# Substitutions in a nanobody against a PIN domain nuclease

The target is the PIN domain nuclease of a toxin-antitoxin system from the Bacteroidota/Chlorobiota group.

Target sequence: MPFLLDTHTFIWFINGDPNLPKGVIKEIQSLKNQCFISIASIWEIAIKSKLGKLSFSGGFDKLEEFLTENQIEILPITFNHIQTLNELDFQHRDPFDRILIAQGISEKITILTMDQNFKLYNVTVLW

Starting nanobody, numbered sequentially along the chain: EVQLVESGGGVVQPGGSLRLSCVASRIKFSVAVLAWYRQTPGNQRDWLATINIFNDTSYADSVKGRFTVSRDNAKNTVYLQMNSLRPEDTALYYCRDERLGYWGQGTLVTVSS

Predicted starting complex, target first:
């Protein structure tokens, strides 16, 4: 089953944060599931890391190697994703969350997120 | 279900060395956090060492400097290199998927003259 990890879910997973529920960890670690991270999440991580607002083990330079070795695919942003984003109501304003929601709708992919704002949209979430 | 199988246990003299192996299956091994524990009869399982997904390691004070944990993701295997073994290291040794709490069956290490 394909899953799109939101930025916080991904960071919590690689840092071993206890806030990540065992049920979510099990889905990410399962051979039955394919995990994706948005290029938008990588962009968000780069910004927050440079601003000193985010740290994680291994540092940003190790991130691409980690994704490749662990078969976590980067989901690029397409024009269709932007078309979906342009149609979203402004129920909240975080631009990184909004593009993830648009990708989840457009690709029909379940998003692994604790953020209740995702439930305001026509996207499937799991937590 | 996740399956963990330890091996490499045996009998060794004080001061000797052993290398334990734990092979994992039915899991994305590279994203798992692995740990080694040991248990003597009548006691709780004691944590020894942990290795995370970036190969950062941590050790209990009782084994620091003598034991080394490592992993080979290509072989789905975590190792425990045990040096300068003492009689008090005699125990059943377990590997564990630390995040999900799955245990192996254990491998016996006996340190005796």

All structures and effects on binding described here were computed, and none was measured.

## Trial 1: S30N+D97E

The nanobody carrying S30N in CDR1 and D97E in CDR3 was expected to be a stronger binder than the starting design. Its S30 had hydrogen-bonded to target N70 and its D97 to target Q29, whereas the new N30 and E97 only grazed target E69 and Q29, respectively.

The gains lay elsewhere. Binder R99 now packed against and hydrogen-bonded to target Q29, and binder F54 reached target K62. Against that, binder V31 left target Q29, and binder D56 lost its hydrogen bond to target S57. The benefit may have come from this rearrangement, but neither substitution could be credited separately. The pair became the baseline.

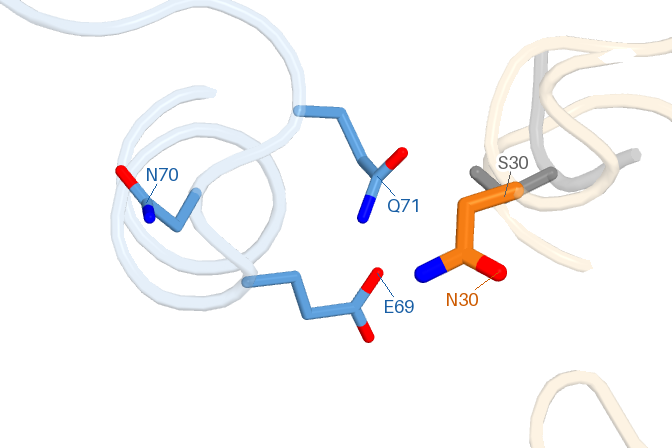
S30N near target E69, N70 and Q71, with the old side chain in gray, the new one in orange and the target's residues in blue. Only one of the repeated predictions is pictured each time, with dashes for its possible hydrogen bonds; the text goes by what most predictions agree on, which may be fewer bonds.

## Trial 2: V33I

V33I, in CDR1, was predicted to be beneficial. The valine had made no consistent contact with the target, while the isoleucine, larger by one carbon, just reached G16 in a target loop. Glycine leaves room for a neighbor to approach the backbone, so the extra carbon may have filled a small gap, although so light a contact was thin evidence. I33 was carried forward.

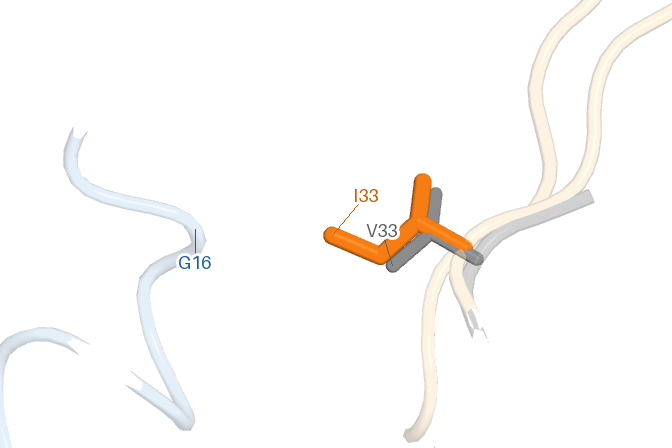
V33I beside target G16.

## Trial 3: L100F

With L100F in CDR3, the nanobody was expected to be a much weaker binder than the baseline. Binder L100 had rested against K22, I25 and K26 on a target helix, where isoleucine and the aliphatic stems of the lysines offer a nonpolar surface.

The phenylalanine variant could not be placed reliably on the target, so its contacts were unknown. Both side chains are hydrophobic, which suggested a problem of shape: a broad, rigid ring may not fit where leucine did. L100 stayed.

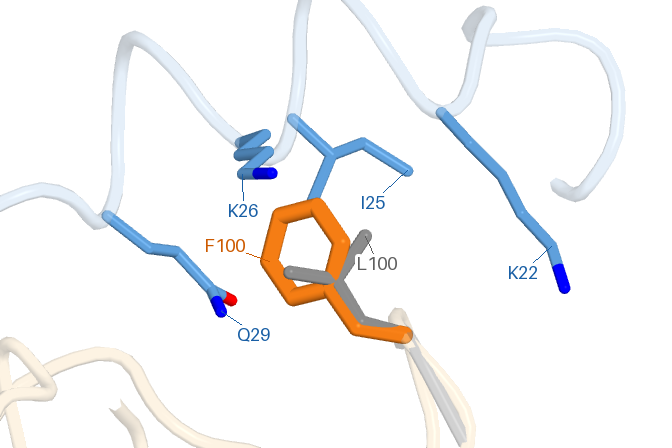
L100F, with the variant laid onto the earlier design's pose, near target K22, I25, K26 and Q29.

## Trial 4: I53A+E97R

Combining I53A in CDR2 with E97R in CDR3 was predicted to be strongly deleterious. In the baseline, binder I53 packed against target I14 and F66, and binder E97 lay at the edge of target Q29. The variant gave no dependable binding geometry.

Alanine would remove most of a side chain from a hydrophobic patch, while arginine would reverse a charge close to the binder's own R99. Either could have done the damage, and both were discarded.

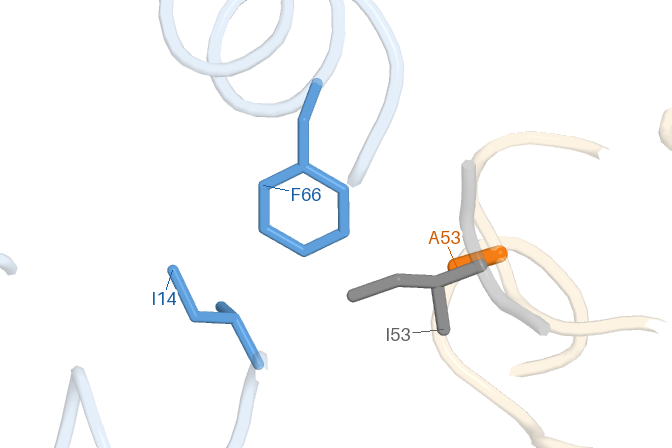
I53A, with the variant laid onto the earlier design's pose, near target I14 and F66.

## Trial 5: F54I

A large loss of binding strength was predicted for F54I in CDR2. The binder's phenylalanine had spanned target I14, S57, G58, K62 and F66. Isoleucine retained only S57 and F66. Binder N52 also lost its hydrogen bond to target S57, and a renewed contact between binder V31 and target Q29 did not compensate.

Hydrophobicity alone was evidently insufficient. A flat ring could probably cover both the nonpolar helix residues and the S57–G58 loop in a way that a shorter, branched side chain could not. The baseline kept F54.

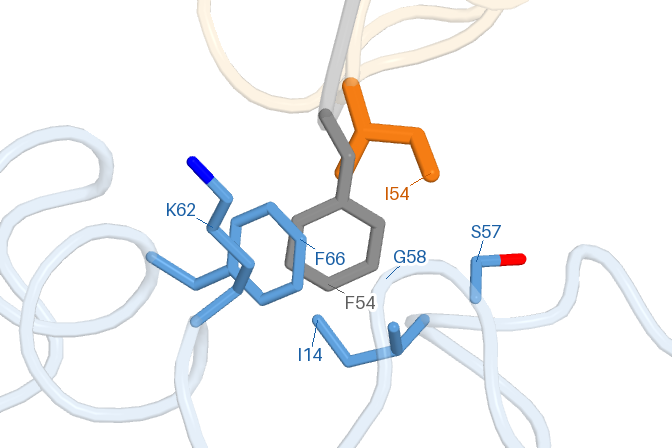
F54I among target I14, S57, G58, K62 and F66.

## Trial 6: D56G

The CDR2 variant D56G was expected to be a far weaker binder. In the baseline model, binder D56 formed a salt bridge with target K62, and glycine made no lasting contact in its place. Losing that charge pair was the simplest explanation, though glycine may also have loosened the loop that presents binder I53 and F54. The aspartate was retained.

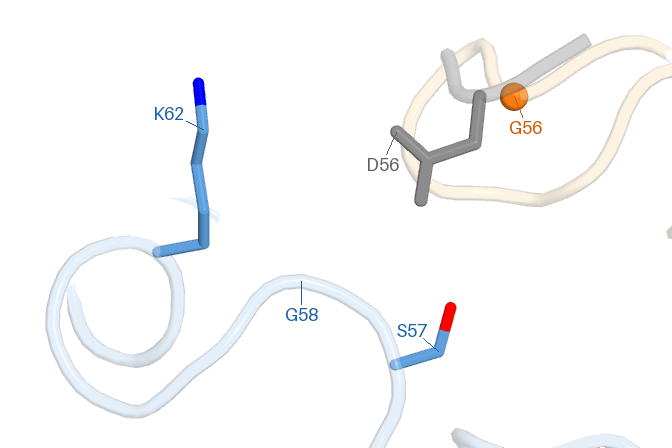
D56G near target S57, G58 and K62.

## Trial 7: N30F+I53R

N30F in CDR1 together with I53R in CDR2 was predicted to be highly deleterious. In this comparison, the baseline's N30 hydrogen-bonded to the backbone of target E69 and lay against target N70, while its I53 covered target I14 and F66. No trustworthy complex emerged for the variant.

Each substitution plausibly mismatched its surroundings, one putting a hydrophobic ring at a polar site and the other a charge on a hydrophobic patch. Their shares of the loss could not be separated, and neither was kept.

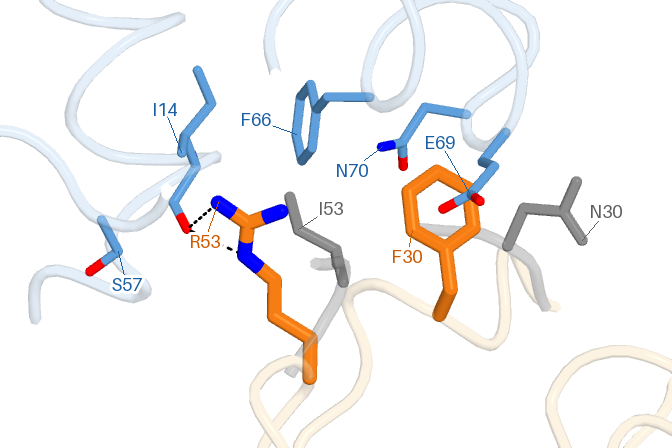
I53R and N30F, with target I14, S57, F66, E69 and N70.

## Trial 8: N55S

N55S was predicted to be essentially neutral. Although this CDR2 position lies between binder F54 and D56, neither asparagine nor serine made steady contact with the target. Exchanging one small polar side chain for another apparently mattered little here, and the baseline remained unchanged.

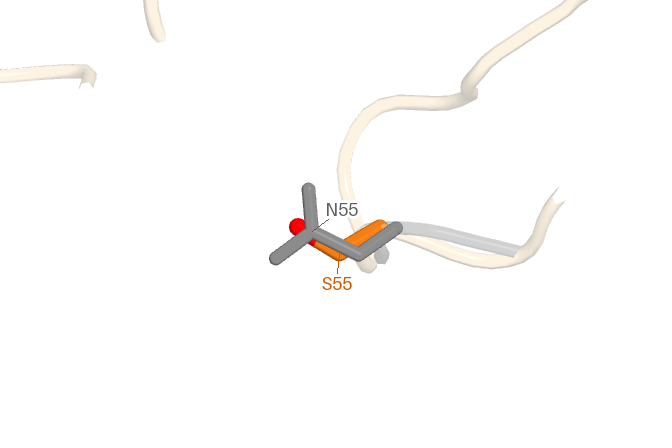
N55S, with no target residue close enough to be drawn.

## Trial 9: V31L

Replacing V31 with leucine in CDR1 gave a design expected to be a stronger binder. The valine had packed against target F13 and F66, whereas the leucine contacted target F13 and N70. Binder R99 lost its hydrogen bond to target Q29.

That exchange of contacts did not by itself explain the gain. Leucine is longer and branches farther from the backbone, so it may have fitted the largely nonpolar surface around target F13 more closely. V31L joined the baseline.

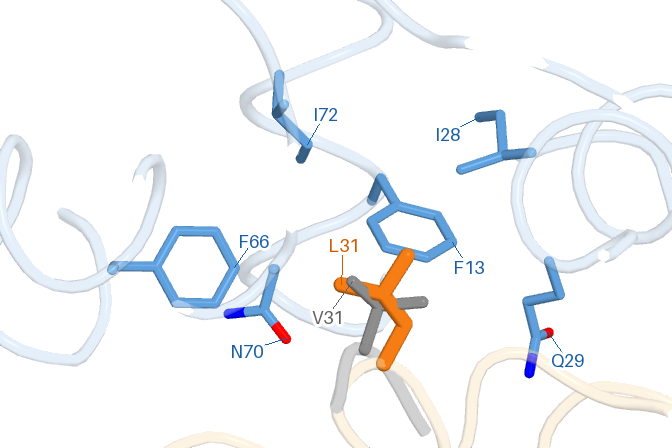
V31L among target F13, I28, Q29, F66, N70 and I72.

## Trial 10: R26G+L31I

The CDR1 pair R26G+L31I was predicted to be deleterious. Binder position 26 only brushed the target's L31, whether it held arginine or glycine. At binder position 31, isoleucine kept leucine's contacts with target F13 and N70 and added Q29 and F66.

Touching more of the target therefore did not mean a better result. A more flexible loop or a poorer side-chain fit could have been responsible, but this trial could not distinguish them. The pair was dropped.

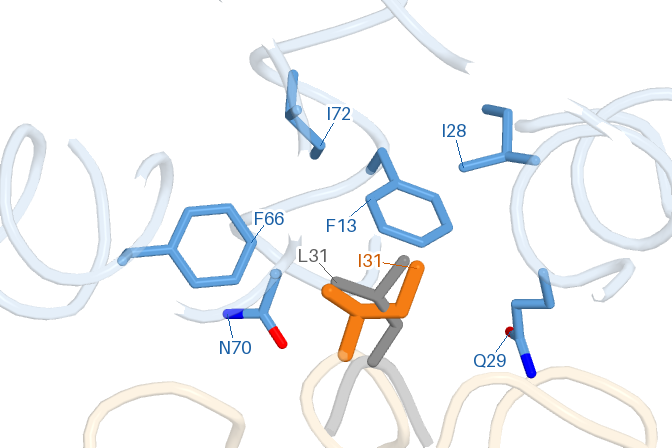
L31I in the binder, surrounded by target F13, I28, Q29, F66, N70 and I72.

## Trial 11: L31I

On its own, L31I also produced what was expected to be a weaker binder. The isoleucine stayed on target F13 but traded N70 for F66 and Q71, and binder R99 regained its hydrogen bond to target Q29.

This substitution was thus enough to cause a loss without R26G. The contacts gave no clear reason, but isoleucine and valine both branch at the beta carbon and both trailed leucine, suggesting a preference for leucine's shape. L31 remained in the binder.

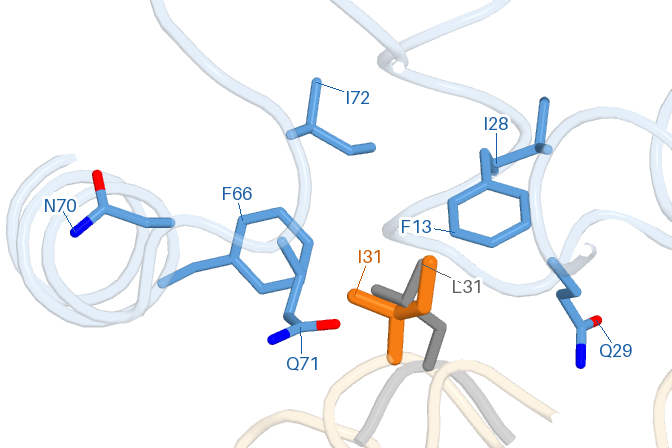
L31I in the binder, with target F13, I28, Q29, F66, N70, Q71 and I72.

## Trial 12: F54H

F54H in CDR2 was predicted to be deleterious. Histidine still packed against target S57 and F66 and made a hydrogen bond to the backbone of target I14, but it gave up phenylalanine's packing on I14 and G58. Meanwhile, a hydrogen bond to target Q29 passed from binder E97 to binder R99.

The loss was smaller than that for F54I had been, albeit against a different baseline. This was consistent with a site that favors a flat ring, preferably a large, nonpolar one. Phenylalanine was kept.

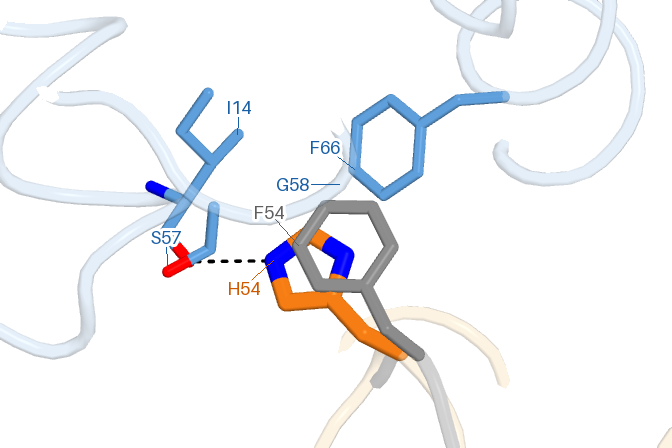
F54H near target I14, S57, G58 and F66.

## Trial 13: I27G+R99H

With I27G in CDR1 and R99H in CDR3, the nanobody was expected to be a much weaker binder. Binder I27 had packed against target Q29, while glycine only skimmed target Q29 and L31. Like the arginine, binder H99 hydrogen-bonded to the backbone of target F13 and packed on target F13 and I25. Its contact with target Q29 changed from packing to a hydrogen bond.

Both positions therefore lost packing on Q29, which may have contributed, as may added CDR1 flexibility or the loss of arginine's charge. Neither substitution was isolated, and neither was adopted.

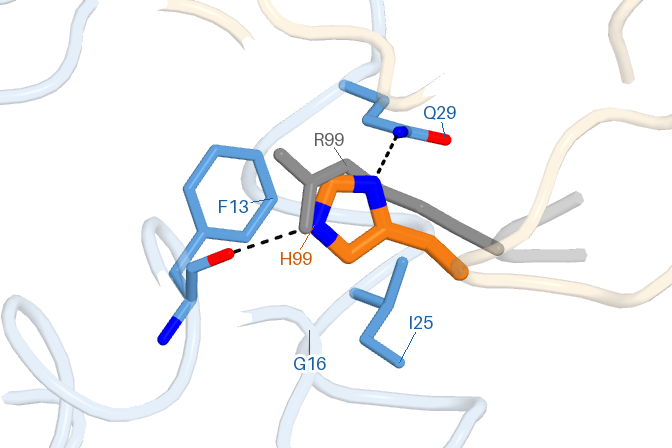
R99H with target F13, G16, I25 and Q29.

## Trial 14: L31N

The prediction for L31N in CDR1 was strongly deleterious. Asparagine remained against target F13 and replaced leucine's packing on target N70 with hydrogen bonds to that residue's backbone and side chain. Binder R99 stopped packing on target Q29.

Asparagine resembles leucine in outline but is polar. Its hydrogen bonds probably could not repay the cost of taking an amide out of water and setting it against a hydrophobic surface. The baseline retained leucine.

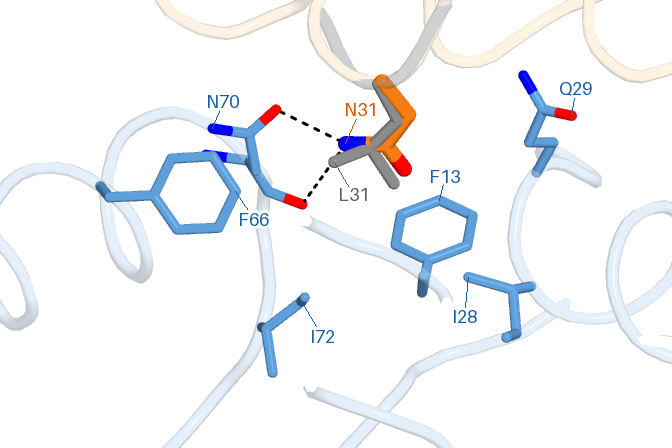
L31N in the binder, among target F13, I28, Q29, F66, N70 and I72.

## Trial 15: F54H+R99Y

Pairing F54H in CDR2 with R99Y in CDR3 gave a design expected to be a far weaker binder. Binder H54 again hydrogen-bonded to the backbone of target I14, and it kept phenylalanine's packing partners except target G58. Binder Y99 preserved arginine's contacts with target F13, I25 and Q29, adding packing and a hydrogen bond at target G16. The backbone of binder L31 also gained a hydrogen bond to target Q29.

These contacts did not account for the loss. Because F54H alone had cost less against the same baseline, R99Y appeared to add a penalty, perhaps through its rigid ring or missing charge. The baseline stood.

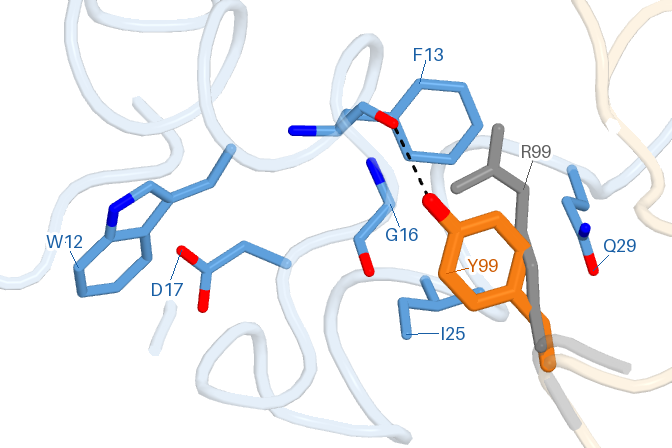
R99Y near target W12, F13, G16, D17, I25 and Q29.

## Trial 16: I53G+L100H

I53G in CDR2 plus L100H in CDR3 was predicted to be severely deleterious. Binder I53 had covered target I14 and F66, and binder L100 had covered target K22, I25 and K26. With both replaced, the position of the nanobody on the target was too uncertain to interpret.

Deleting one hydrophobic side chain and turning another into a polar ring probably weakened separate parts of the interface, although their individual effects were unresolved. Both original residues stayed.

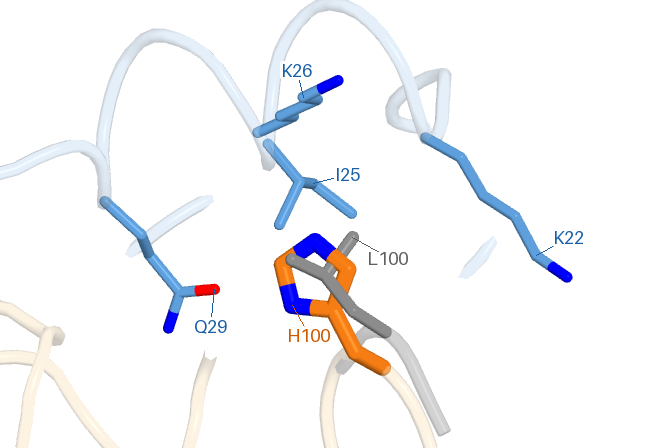
L100H beside target K22, I25, K26 and Q29.

## Trial 17: R26N+A32L

The CDR1 combination R26N+A32L was predicted to be beneficial. Binder N26, like the arginine before it, made only glancing contact with the target's L31. Binder L32 packed against target Q29, which alanine had scarcely reached. Binder R99 switched from packing on Q29 to hydrogen-bonding with it, while binder E97 lost its hydrogen bond to that glutamine.

Glutamine offers nonpolar methylenes as well as a polar tip, so leucine and arginine may have made complementary partners for it. A32L made the more visible change, but a contribution from R26N could not be excluded. Both entered the baseline.

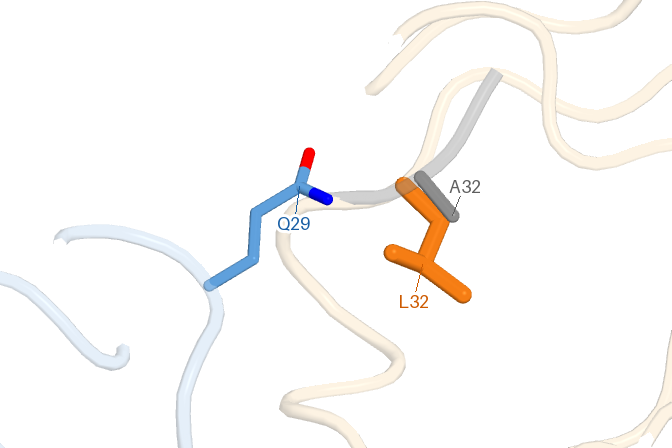
A32L beside target Q29.

## Trial 18: E97T

The CDR3 variant E97T was expected to be a weaker binder. The glutamate had only lightly touched target Q29, and threonine had no stable target contact. Binder L32 lost its packing on Q29 and binder R99 its hydrogen bond to it, although the backbone of binder L31 gained one.

The glutamate may therefore have acted indirectly, helping to arrange its neighbors around Q29. E97 was kept.

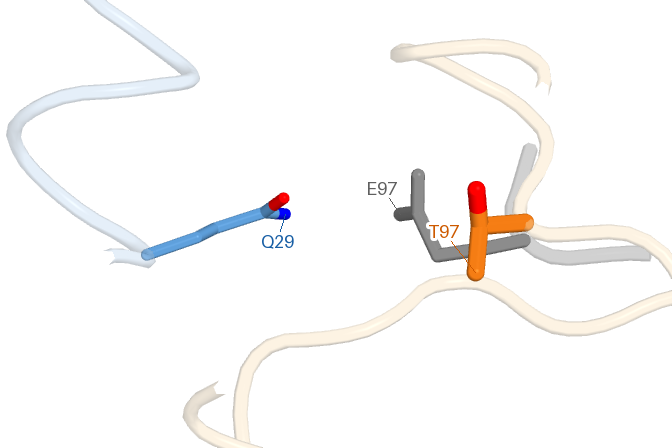
E97T near target Q29.

## The final design and what the target favors

The best design was the baseline from trial 17, carrying R26N+S30N+V31L+A32L+V33I+D97E. It was expected to be a much stronger binder than the starting nanobody, and its interface was modelled with confidence.

Final sequence: EVQLVESGGGVVQPGGSLRLSCVASNIKFNLLILAWYRQTPGNQRDWLATINIFNDTSYADSVKGRFTVSRDNAKNTVYLQMNSLRPEDTALYYCREERLGYWGQGTLVTVSS

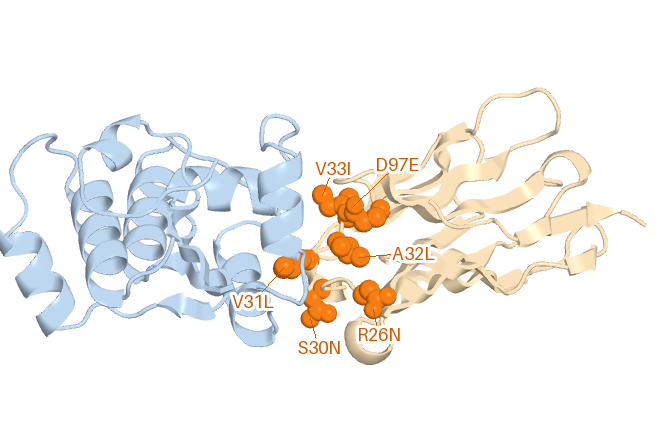
The whole final complex, with the target in pale blue, the binder in pale orange and the side chains that differ from the start as orange spheres.

The predictions favored well-fitted hydrophobic side chains on the target's helices. Binder L31 ended up against target F13, I28, F66 and I72, and leucine did better there than valine, isoleucine or asparagine. Binder I53 and F54 shared target I14 and F66, with phenylalanine preferred at 54 over both an aliphatic side chain and a polar ring. Binder L100 suited target K22, I25 and K26, and I33 was preferred to valine. Support for I53 was less direct, since it was only replaced in pairs.

Around those residues, the predictions favored specific polar partners. Binder D56 paired with target K62 and joined binder N52 in hydrogen-bonding to target S57, while binder N30 bonded to the backbone of target E69. Binder K28, never varied, bonded to the backbone of the target's I28–N33 stretch. Target Q29 was enclosed by binder I27, K28, L32 and R99, apparently helped by E97, and R99 also bonded to the backbone of target F13. Binder position 55 tolerated serine.

The predictions argued against beta branching or polarity at binder position 31, losing the phenyl ring at 54 or the carboxylate at 56, threonine at 97 and a ring at 100. Variants that replaced I53 or R99 also fared poorly, always alongside another substitution. Throughout, added hydrogen bonds were not enough to make up for replacing a hydrophobic side chain that already fitted.